The target is the PRC barrel domain of ribosome maturation factor RimM from Moorella thermoacetica: EGHYYIYQLLGSRVYTTGGEFLGILRDILATGANDVYVVRNEDAGEILIPALKTVVRQVDLARKEIRVELPPGL

The starting binder is a nanobody, numbered sequentially rather than by an antibody scheme: QVQLVETGGGLVQPGGSLRLSCTASGFTIIDSIMYWVRQAPGKGLEWLSGIIVAIDYKSYARSVKGRFTISRDNAKNTLYLQMNSLQPDDTAVYFCVKVNDDADDYDSPGYWGQGTQVTVSS

Computed backbone of the complex, before any changes:
């Protein structure tokens, strides 16, 4: 197991580990290997974030916040 | 072994267009998530676009949406970036990236090509 229900994650605010707001988690897509977070910012557009251990650093369900570290050099 | 080779960069005038190609070997892109990323002189890396190839789901940074189009040709194992309406601020080295899809692997950087230089100057 070791997974969250989708409703627990959708609507979460997504930030970089450096504190930059990336957007709101609007969808989670299955790809066969790892899920992909679809994060949308009304002003900045949409970004695809793979749900890897090295990328998704923190999930705070109580605050509806997710912290990500983008791949090195992003 | 995984290799990515970007081609198609060059010098263009403002308002011009370029099409970048990224030819992959050592894996089949259809099973991958692929990105285009750039690095302007003296700046950090900027994510531009991504595609979940198997389902043809495409996403763009706002800075390039409407001007850049990600696409691919699975038969040629090649990813493309069509860049239109180029401006001097688009000057950068452009990289093709295969996202690392092994969740238990600590080798966190994806696989990167060598990059191709795009220079937009009058």
């Amino acid at each position: 197991e070791g997974h969250y229900y989708i409703y627990q994650l959708l609507g979460s605010r997504v930030y970089t580990t450096g504190g930059e707001f990336l957007g709101i988690l609007r969808d989670i897509l299955a790809t066969g290997a790892n899920d992909v977070y679809v994060v949308r910012n009304e002003d900045a557009g949409e970004i695809l974030i793979p749900a890897l251990k090295t990328v998704v650093r923190q999930v705070d369900l109580a605050r509806k916040e997710i912290r990500v570290e983008l791949p090195p050099g992003l | 072994q995984v290799q990515l080779v970007e081609t198609g960069g060059g010098l263009v005038q403002p308002g011009g267009s370029l099409r970048l190609s990224c030819t992959a070997s050592g894996f089949t892109i259809i099973d991958s998530i692929m990105y285009w990323v750039r690095q302007a002189p003296g700046k950090g890396l900027e994510w531009l676009s991504g595609i979940i190839v198997a389902i043809d789901y495409k996403s763009y940074a706002r800075s390039v949406k409407g001007r850049f189009t990600i696409s691919r040709d699975n038969a040629k194992n090649t990813l493309y970036l069509q860049m239109n309406s180029l401006q001097p601020d688009d000057t950068a080295v452009y990289f093709c990236v295969k996202v690392n899809d092994d969740a238990d692997d600590y080798d966190s950087p994806g696989y990167w090509g060598q990059g191709t230089q795009v220079t937009v100057s009058s």

The site on the target combines strands and loops. The strands carry hydrophobic residues such as L29, V36, V38, I47, L48 and P50, alongside charged E46 and R57. The loops include T31 to N34, L52, T54, V55 and the tail from E69 to L74. Every structure and binding effect described here is computed, and none is an experimental finding.

Each mutant is made from the best design so far, the incumbent, and compared with it. We begin with the starting nanobody, which the model cannot place reliably on the target.

The first mutant, S59M+D102Y+D105Y, lengthens a CDR2 serine and makes two CDR3 aspartates aromatic. Our model estimates that binding stays just as poor. No dependable pose emerges, so the incumbent stands.

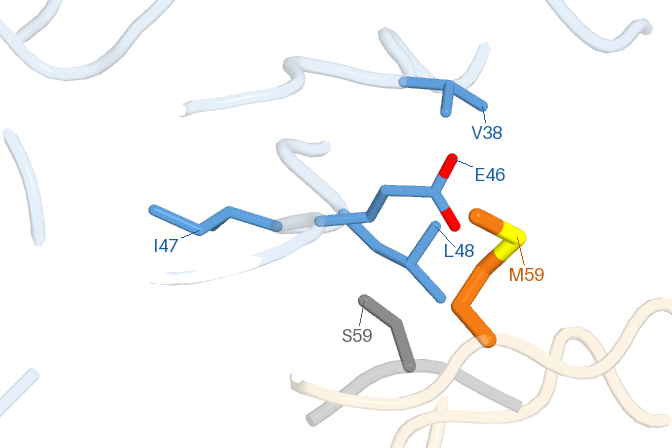
S59M is shown with the old side chain in gray, the new one in orange, and target V38, E46, I47 and L48 in blue. Dashes in these pictures mark polar contacts in a single prediction; only those that persist from model to model count as bonds in the text.

S59F+D104W+P109M puts bulky hydrophobic side chains into CDR2 and CDR3. Predicted binding after these mutations is equally poor. The placement remains uncertain, and they are dropped.

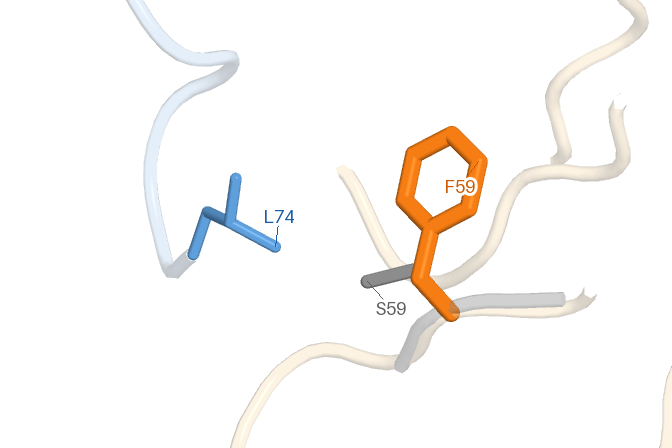
S59F is shown with target L74, the old binder overlaid on the new pose.

S59Y+S108N enlarges a serine in each of those loops while retaining polar groups. The pair is likely neutral for binding relative to the incumbent. There are still no trustworthy contacts to interpret, and neither mutation is kept.

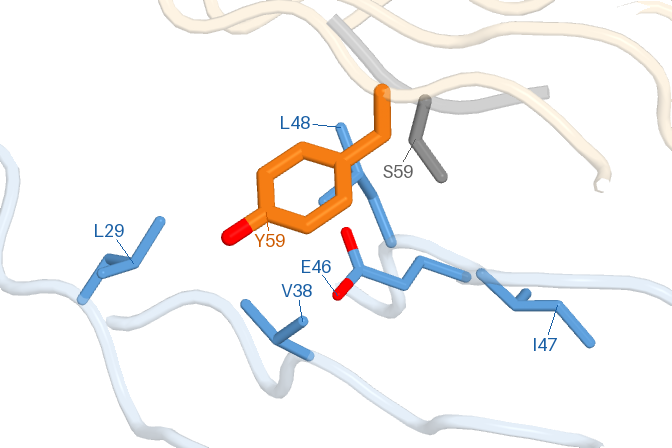
S59Y is shown with target L29, V38, E46, I47 and L48.

Y57W+S59Y concentrates aromatic bulk in CDR2. The model estimates no improvement and again finds no convincing pose, so the starting design remains the incumbent.

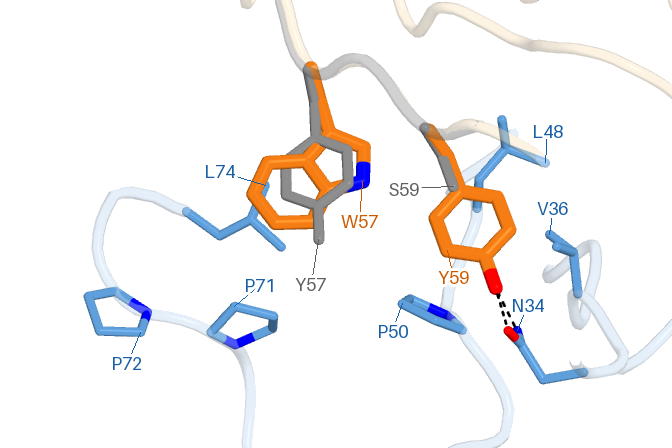
Y57W+S59Y is shown with target residues including V36, L48, P50 and P72, the old binder overlaid on the new pose.

I33M+D101Y+D104Q puts a flexible methionine in CDR1 and removes two negative charges from CDR3. Computed binding is as poor as before. With the pose unresolved, these mutations are also discarded.

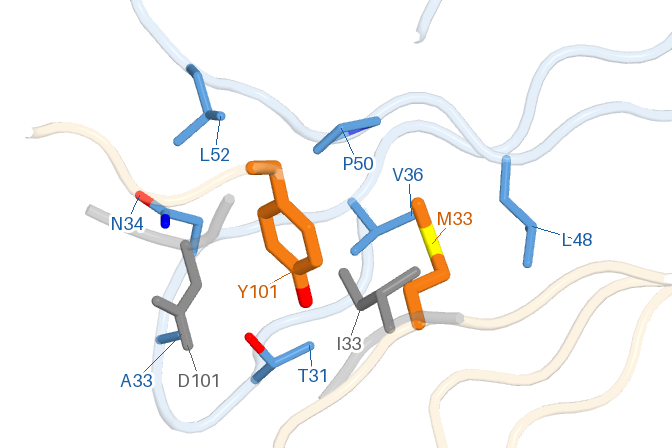
I33M and D101Y are shown with target residues including N34, V36, P50 and L52.

I52A+P109D+G110Y trims a CDR2 side chain and replaces a proline and glycine in CDR3 with an acid and an aromatic. It is likely to be highly beneficial for binding, and becomes the incumbent. Binder A52 lightly brushes target T31, V36 and L48. Binder D109 rests against target T54 and forms a salt bridge with target R57. Binder Y110 hydrogen-bonds to the backbone of target E69 and lies against target L70 and P71. The smaller alanine may let CDR2 approach while the tyrosine holds the tail, though their contributions cannot be separated.

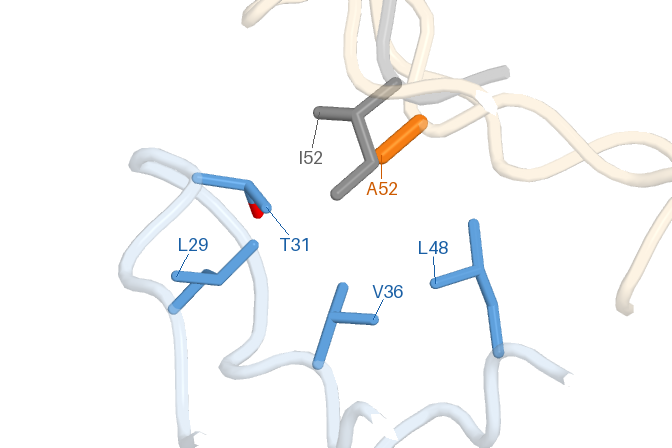
I52A is shown with target L29, T31, V36 and L48.

In V53P+D101E+Y106P, the outgoing V53 and Y106 have no consistent partners, while D101 leans on target L52. Our model estimates a large boost in binding, and all three mutations carry forward. Binder P53 now meets target T31 and V36, P106 meets target E69, and E101 stays on target L52. Elsewhere, binder Y35 moves from target P71 to P72. In the framework, L45 releases the tail and W47 gains a backbone-to-backbone hydrogen bond with target G73. The prolines may help by stiffening their loops while offering compact nonpolar surfaces.

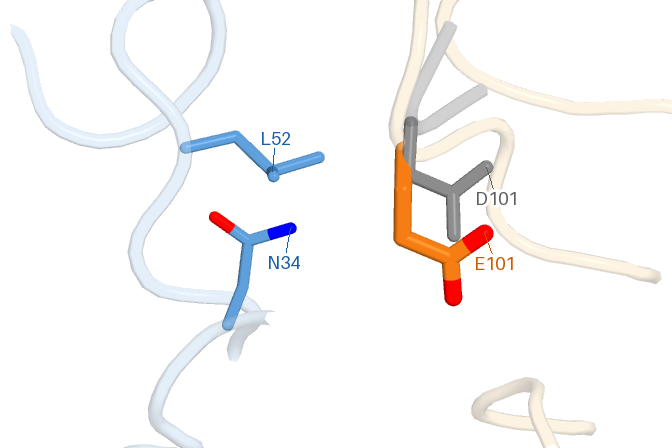
D101E is shown with target N34 and L52.

A54N+D104E changes a CDR2 alanine with no lasting contact and a CDR3 aspartate that only grazes target T54. Predicted binding is slightly stronger, making this the incumbent. Binder N54 hydrogen-bonds to the backbone of target T31, and its neighbors P53 and I55 gain contact with target A33 and T31, respectively. Binder E104 remains peripheral, so the asparagine is the more plausible source of the small gain.

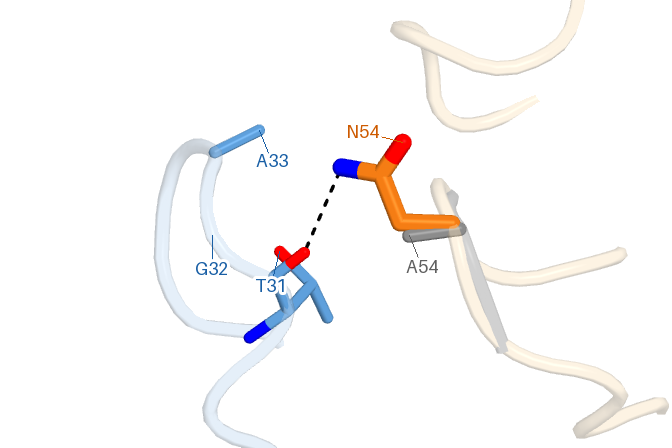
A54N is shown with target T31, G32 and A33.

Next comes I33L+P53V+D109L. In the incumbent, I33 sits on target V36 and P50, P53 covers target T31, A33 and V36, and D109 now hydrogen-bonds to target T54. The combination is likely about neutral for binding and is not adopted. Binder L33 adds target L48, V53 retains only target T31, and L109 lies against target V55 and P71. Binder Y35 and W47 lose their hold on target P72 and G73, while framework V37 and L45 reach target L74. New hydrophobic contacts may offset the losses.

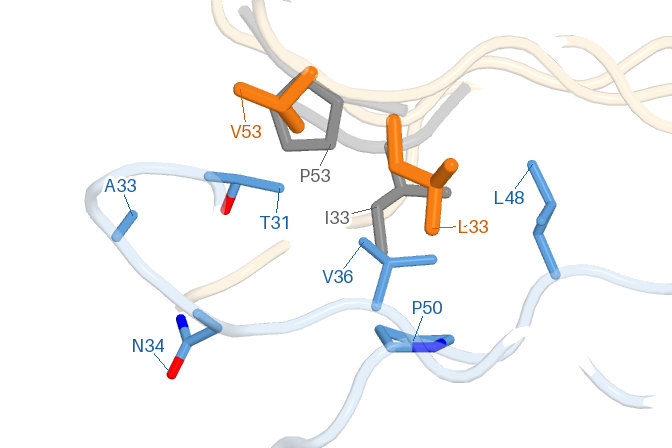
I33L and P53V are shown with target residues including T31, A33, V36, L48 and P50.

I33L+P106I+Y110F pairs the same CDR1 mutation with changes to P106, which touches target E69, and Y110, which now rests on target P72. The model estimates little change in binding, and the incumbent stays. Binder L33 again adds target L48, I106 keeps target E69, and F110 settles on target P71. Phenylalanine preserves a flat ring suited to lying against proline, suggesting that the tyrosine hydroxyl is dispensable here.

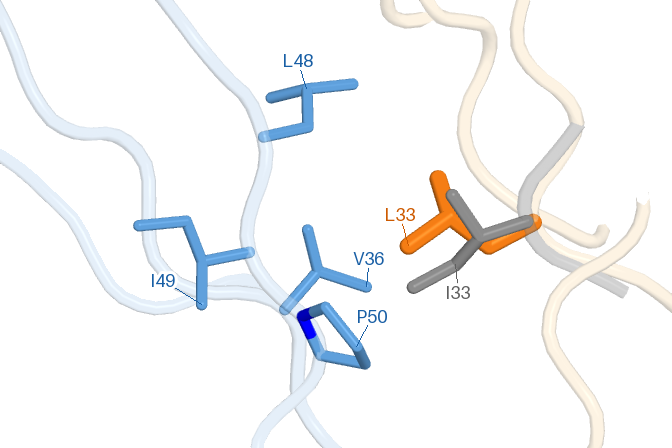
I33L is shown with target V36, L48, I49 and P50.

I33L+P106Y+D109P repeats the leucine and restores two starting residues at the positions contacting target E69 and T54. Modelled binding is about the same, so nothing is carried forward. Binder L33 trades target V36 for L48, Y106 has no stable partner, and P109 meets target V55. Binder A103 picks up target T54. Neither P106 nor D109 appears essential in this setting, although each arrived in a much improved mutant.

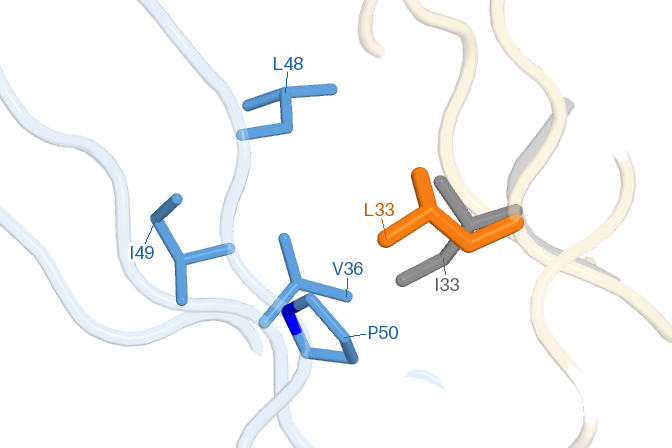
I33L is shown beside target V36, L48, I49 and P50.

N54A+P106Y+D109P makes the same CDR3 reversions and removes the amide that bonds to the backbone of target T31. It is likely to be strongly detrimental to binding and is rejected. Binder A54 and P109 make only glancing contacts, and Y106 makes none that persist. The hold on target P72 and G73 by binder Y35 and W47 is lost, but that also happens in the three preceding mutants. Losing the T31 bond may matter more when CDR3 is altered too. However, this mutant also lacks the previous one's I33L, so the comparison does not isolate N54A.

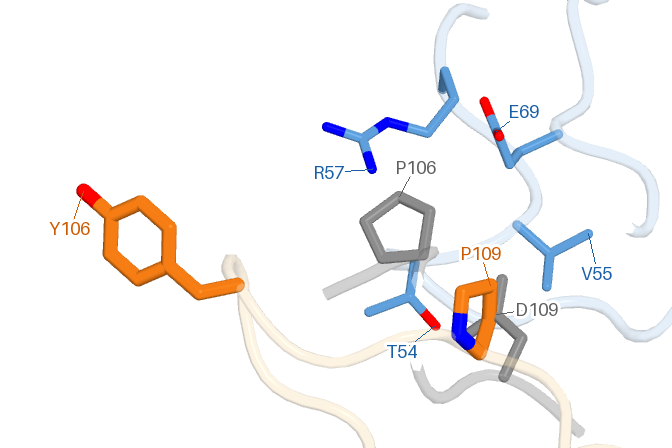
D109P and P106Y are shown with target T54, V55, R57 and E69.

Y35R+E101I+Y110L replaces both tyrosines lying against target P72, of which Y35 also hydrogen-bonds to the backbone of target L48. The outgoing E101 only skims target N34 and L52. Our model estimates greatly diminished binding, and the incumbent holds. The pose shifts, with binder R35 keeping the backbone bond, I101 reaching target N34, V36 and P50, and L110 touching target P71 and L74. Binder R62 also gains a salt bridge with target D43. These additions may be poor compensation for two aromatic rings against the tail.

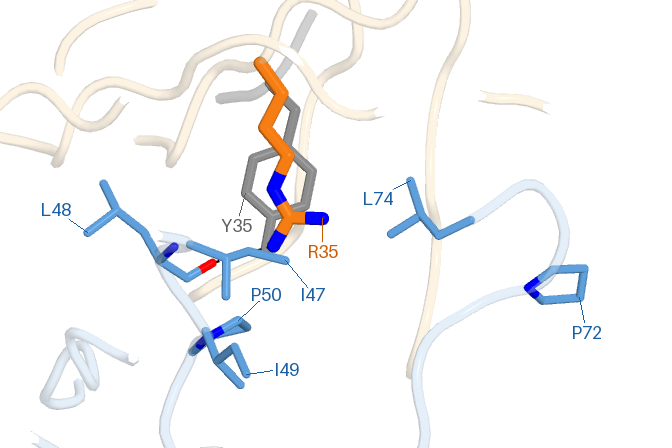
Y35R is shown with target I47, L48, I49, P50, P72 and L74.

P53V+P106Y+Y110L changes the proline on target T31, A33 and V36, the proline on target E69, and the ring on target P72. Predicted binding is much weaker, and the mutant is dropped. Binder V53 disengages, L110 moves to target P71, and I33 loses target P50, although Y106 gains hydrogen bonds to target R57 and the backbone of target T54. Both proline reversions have been tolerated in other combinations, which casts suspicion on Y110L without proving it responsible.

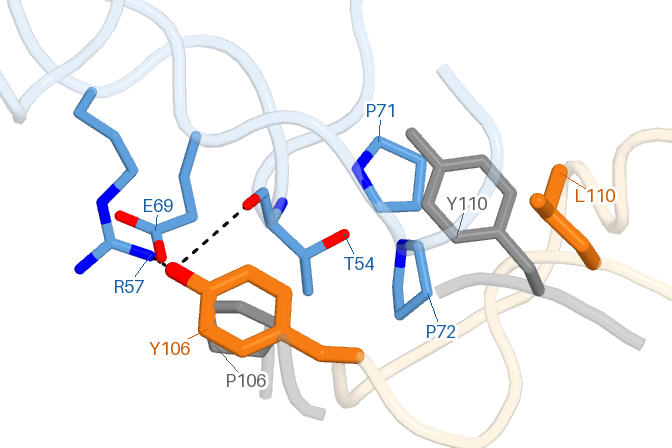
P106Y and Y110L are shown with target T54, R57, E69, P71 and P72.

P53V+N54V+Y110L alters two CDR2 residues that engage target T31, together with the tyrosine on target P72. It is likely to be very harmful to binding relative to the incumbent, which stays. Binder V53 again loses its partners, V54 touches target T31 without the hydrogen bond, and L110 sits on target P71. Valine has no side-chain donor for a backbone carbonyl, and branched leucine may fit the tail less well than a flat ring.

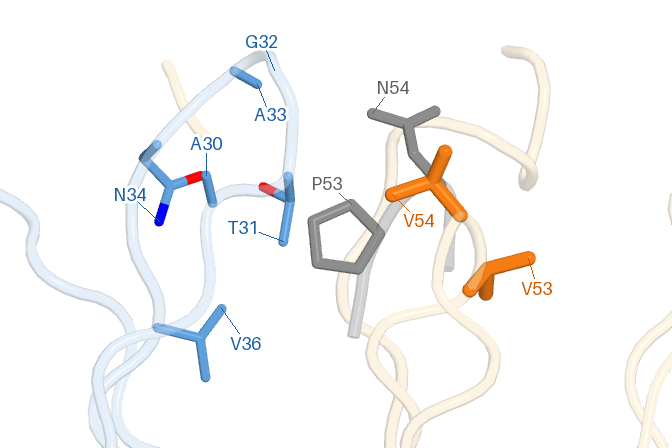
N54V and P53V are shown with target A30 to N34 and V36.

N54D+D109L replaces the residues that hydrogen-bond to target T31 and T54. The model estimates essentially unchanged binding, and the incumbent is retained. Binder D54 only grazes target T31 and G32, while L109 lies on target V55 and P71, and binder A103 gains a backbone hydrogen bond to target T54. The bond to target T31 thus seems expendable here, either because it is worth little or because the new contacts compensate.

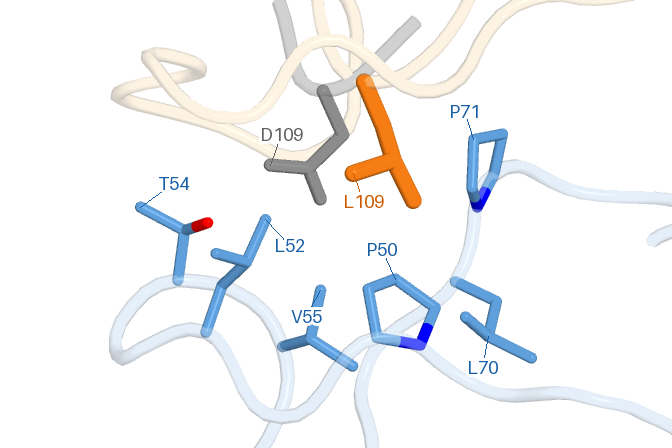
D109L is shown with target P50, L52, T54, V55, L70 and P71.

In P53T+S59Y+N100W, the outgoing P53 covers target T31, A33 and V36, and N100 brushes target L52. Binder S59 hydrogen-bonds to target E46 and nestles against target E46, I47 and L48. Computed binding is far weaker, and the mutant is rejected. The model can no longer place the nanobody reliably, so contacts cannot explain the loss. Tyrosine may be too bulky for the serine's position, but either other mutation could contribute.

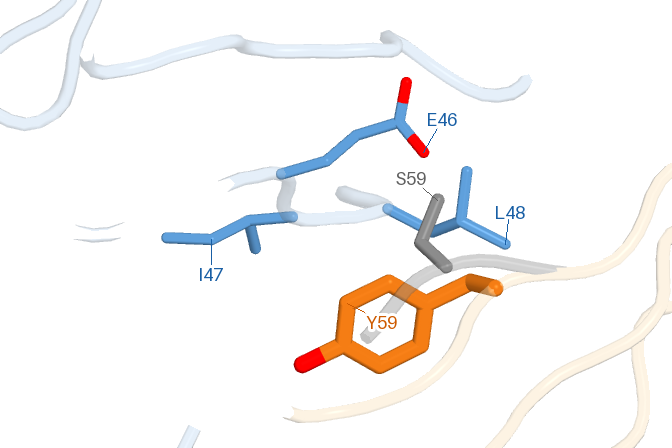
S59Y is shown with target E46, I47 and L48.

The best design overall is the eighth mutant, which carries I52A+V53P+A54N+D101E+D104E+Y106P+P109D+G110Y. Its interface is modelled with confidence, and its predicted binding is far better than that of the start.

Its sequence is: QVQLVETGGGLVQPGGSLRLSCTASGFTIIDSIMYWVRQAPGKGLEWLSGIAPNIDYKSYARSVKGRFTISRDNAKNTLYLQMNSLQPDDTAVYFCVKVNEDAEDPDSDYYWGQGTQVTVSS

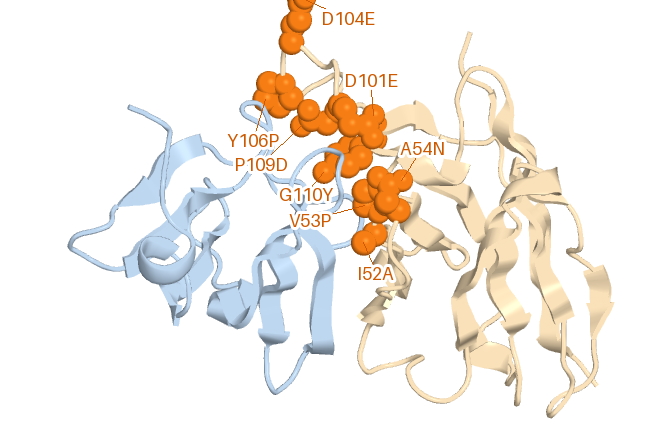
The final complex is shown with the target in pale blue, the binder in pale orange, and side chains that differ from the start as orange spheres.

Against this target, the predictions favor a binder that lies closely along the strands and also engages the tail. Binder Y35, Y57, S59, Y60 and R62 hydrogen-bond along target E42 to L48, while framework W47 bridges that strand and the tail. Hydrophobic binder residues I33, I55 and V99 cover target L29, V36 and P50, with leucine also tolerated at position 33. At the target's tail prolines, the predictions favor aromatic rings: binder Y35, W112, and tyrosine or phenylalanine at 110.

Near target T31, the favored binder combination is small A52, compact P53 and hydrogen-bonding N54, although valine at 53 and aspartate at 54 each appear in a neutral mutant. Binder positions 106 and 109 accept varied side chains. The predictions argue against leucine at 110, since every mutant carrying it fares much worse, and give no support to bulky residues at 59 or arginine at 35. Because the mutations were all made in groups, each of these preferences remains an inference.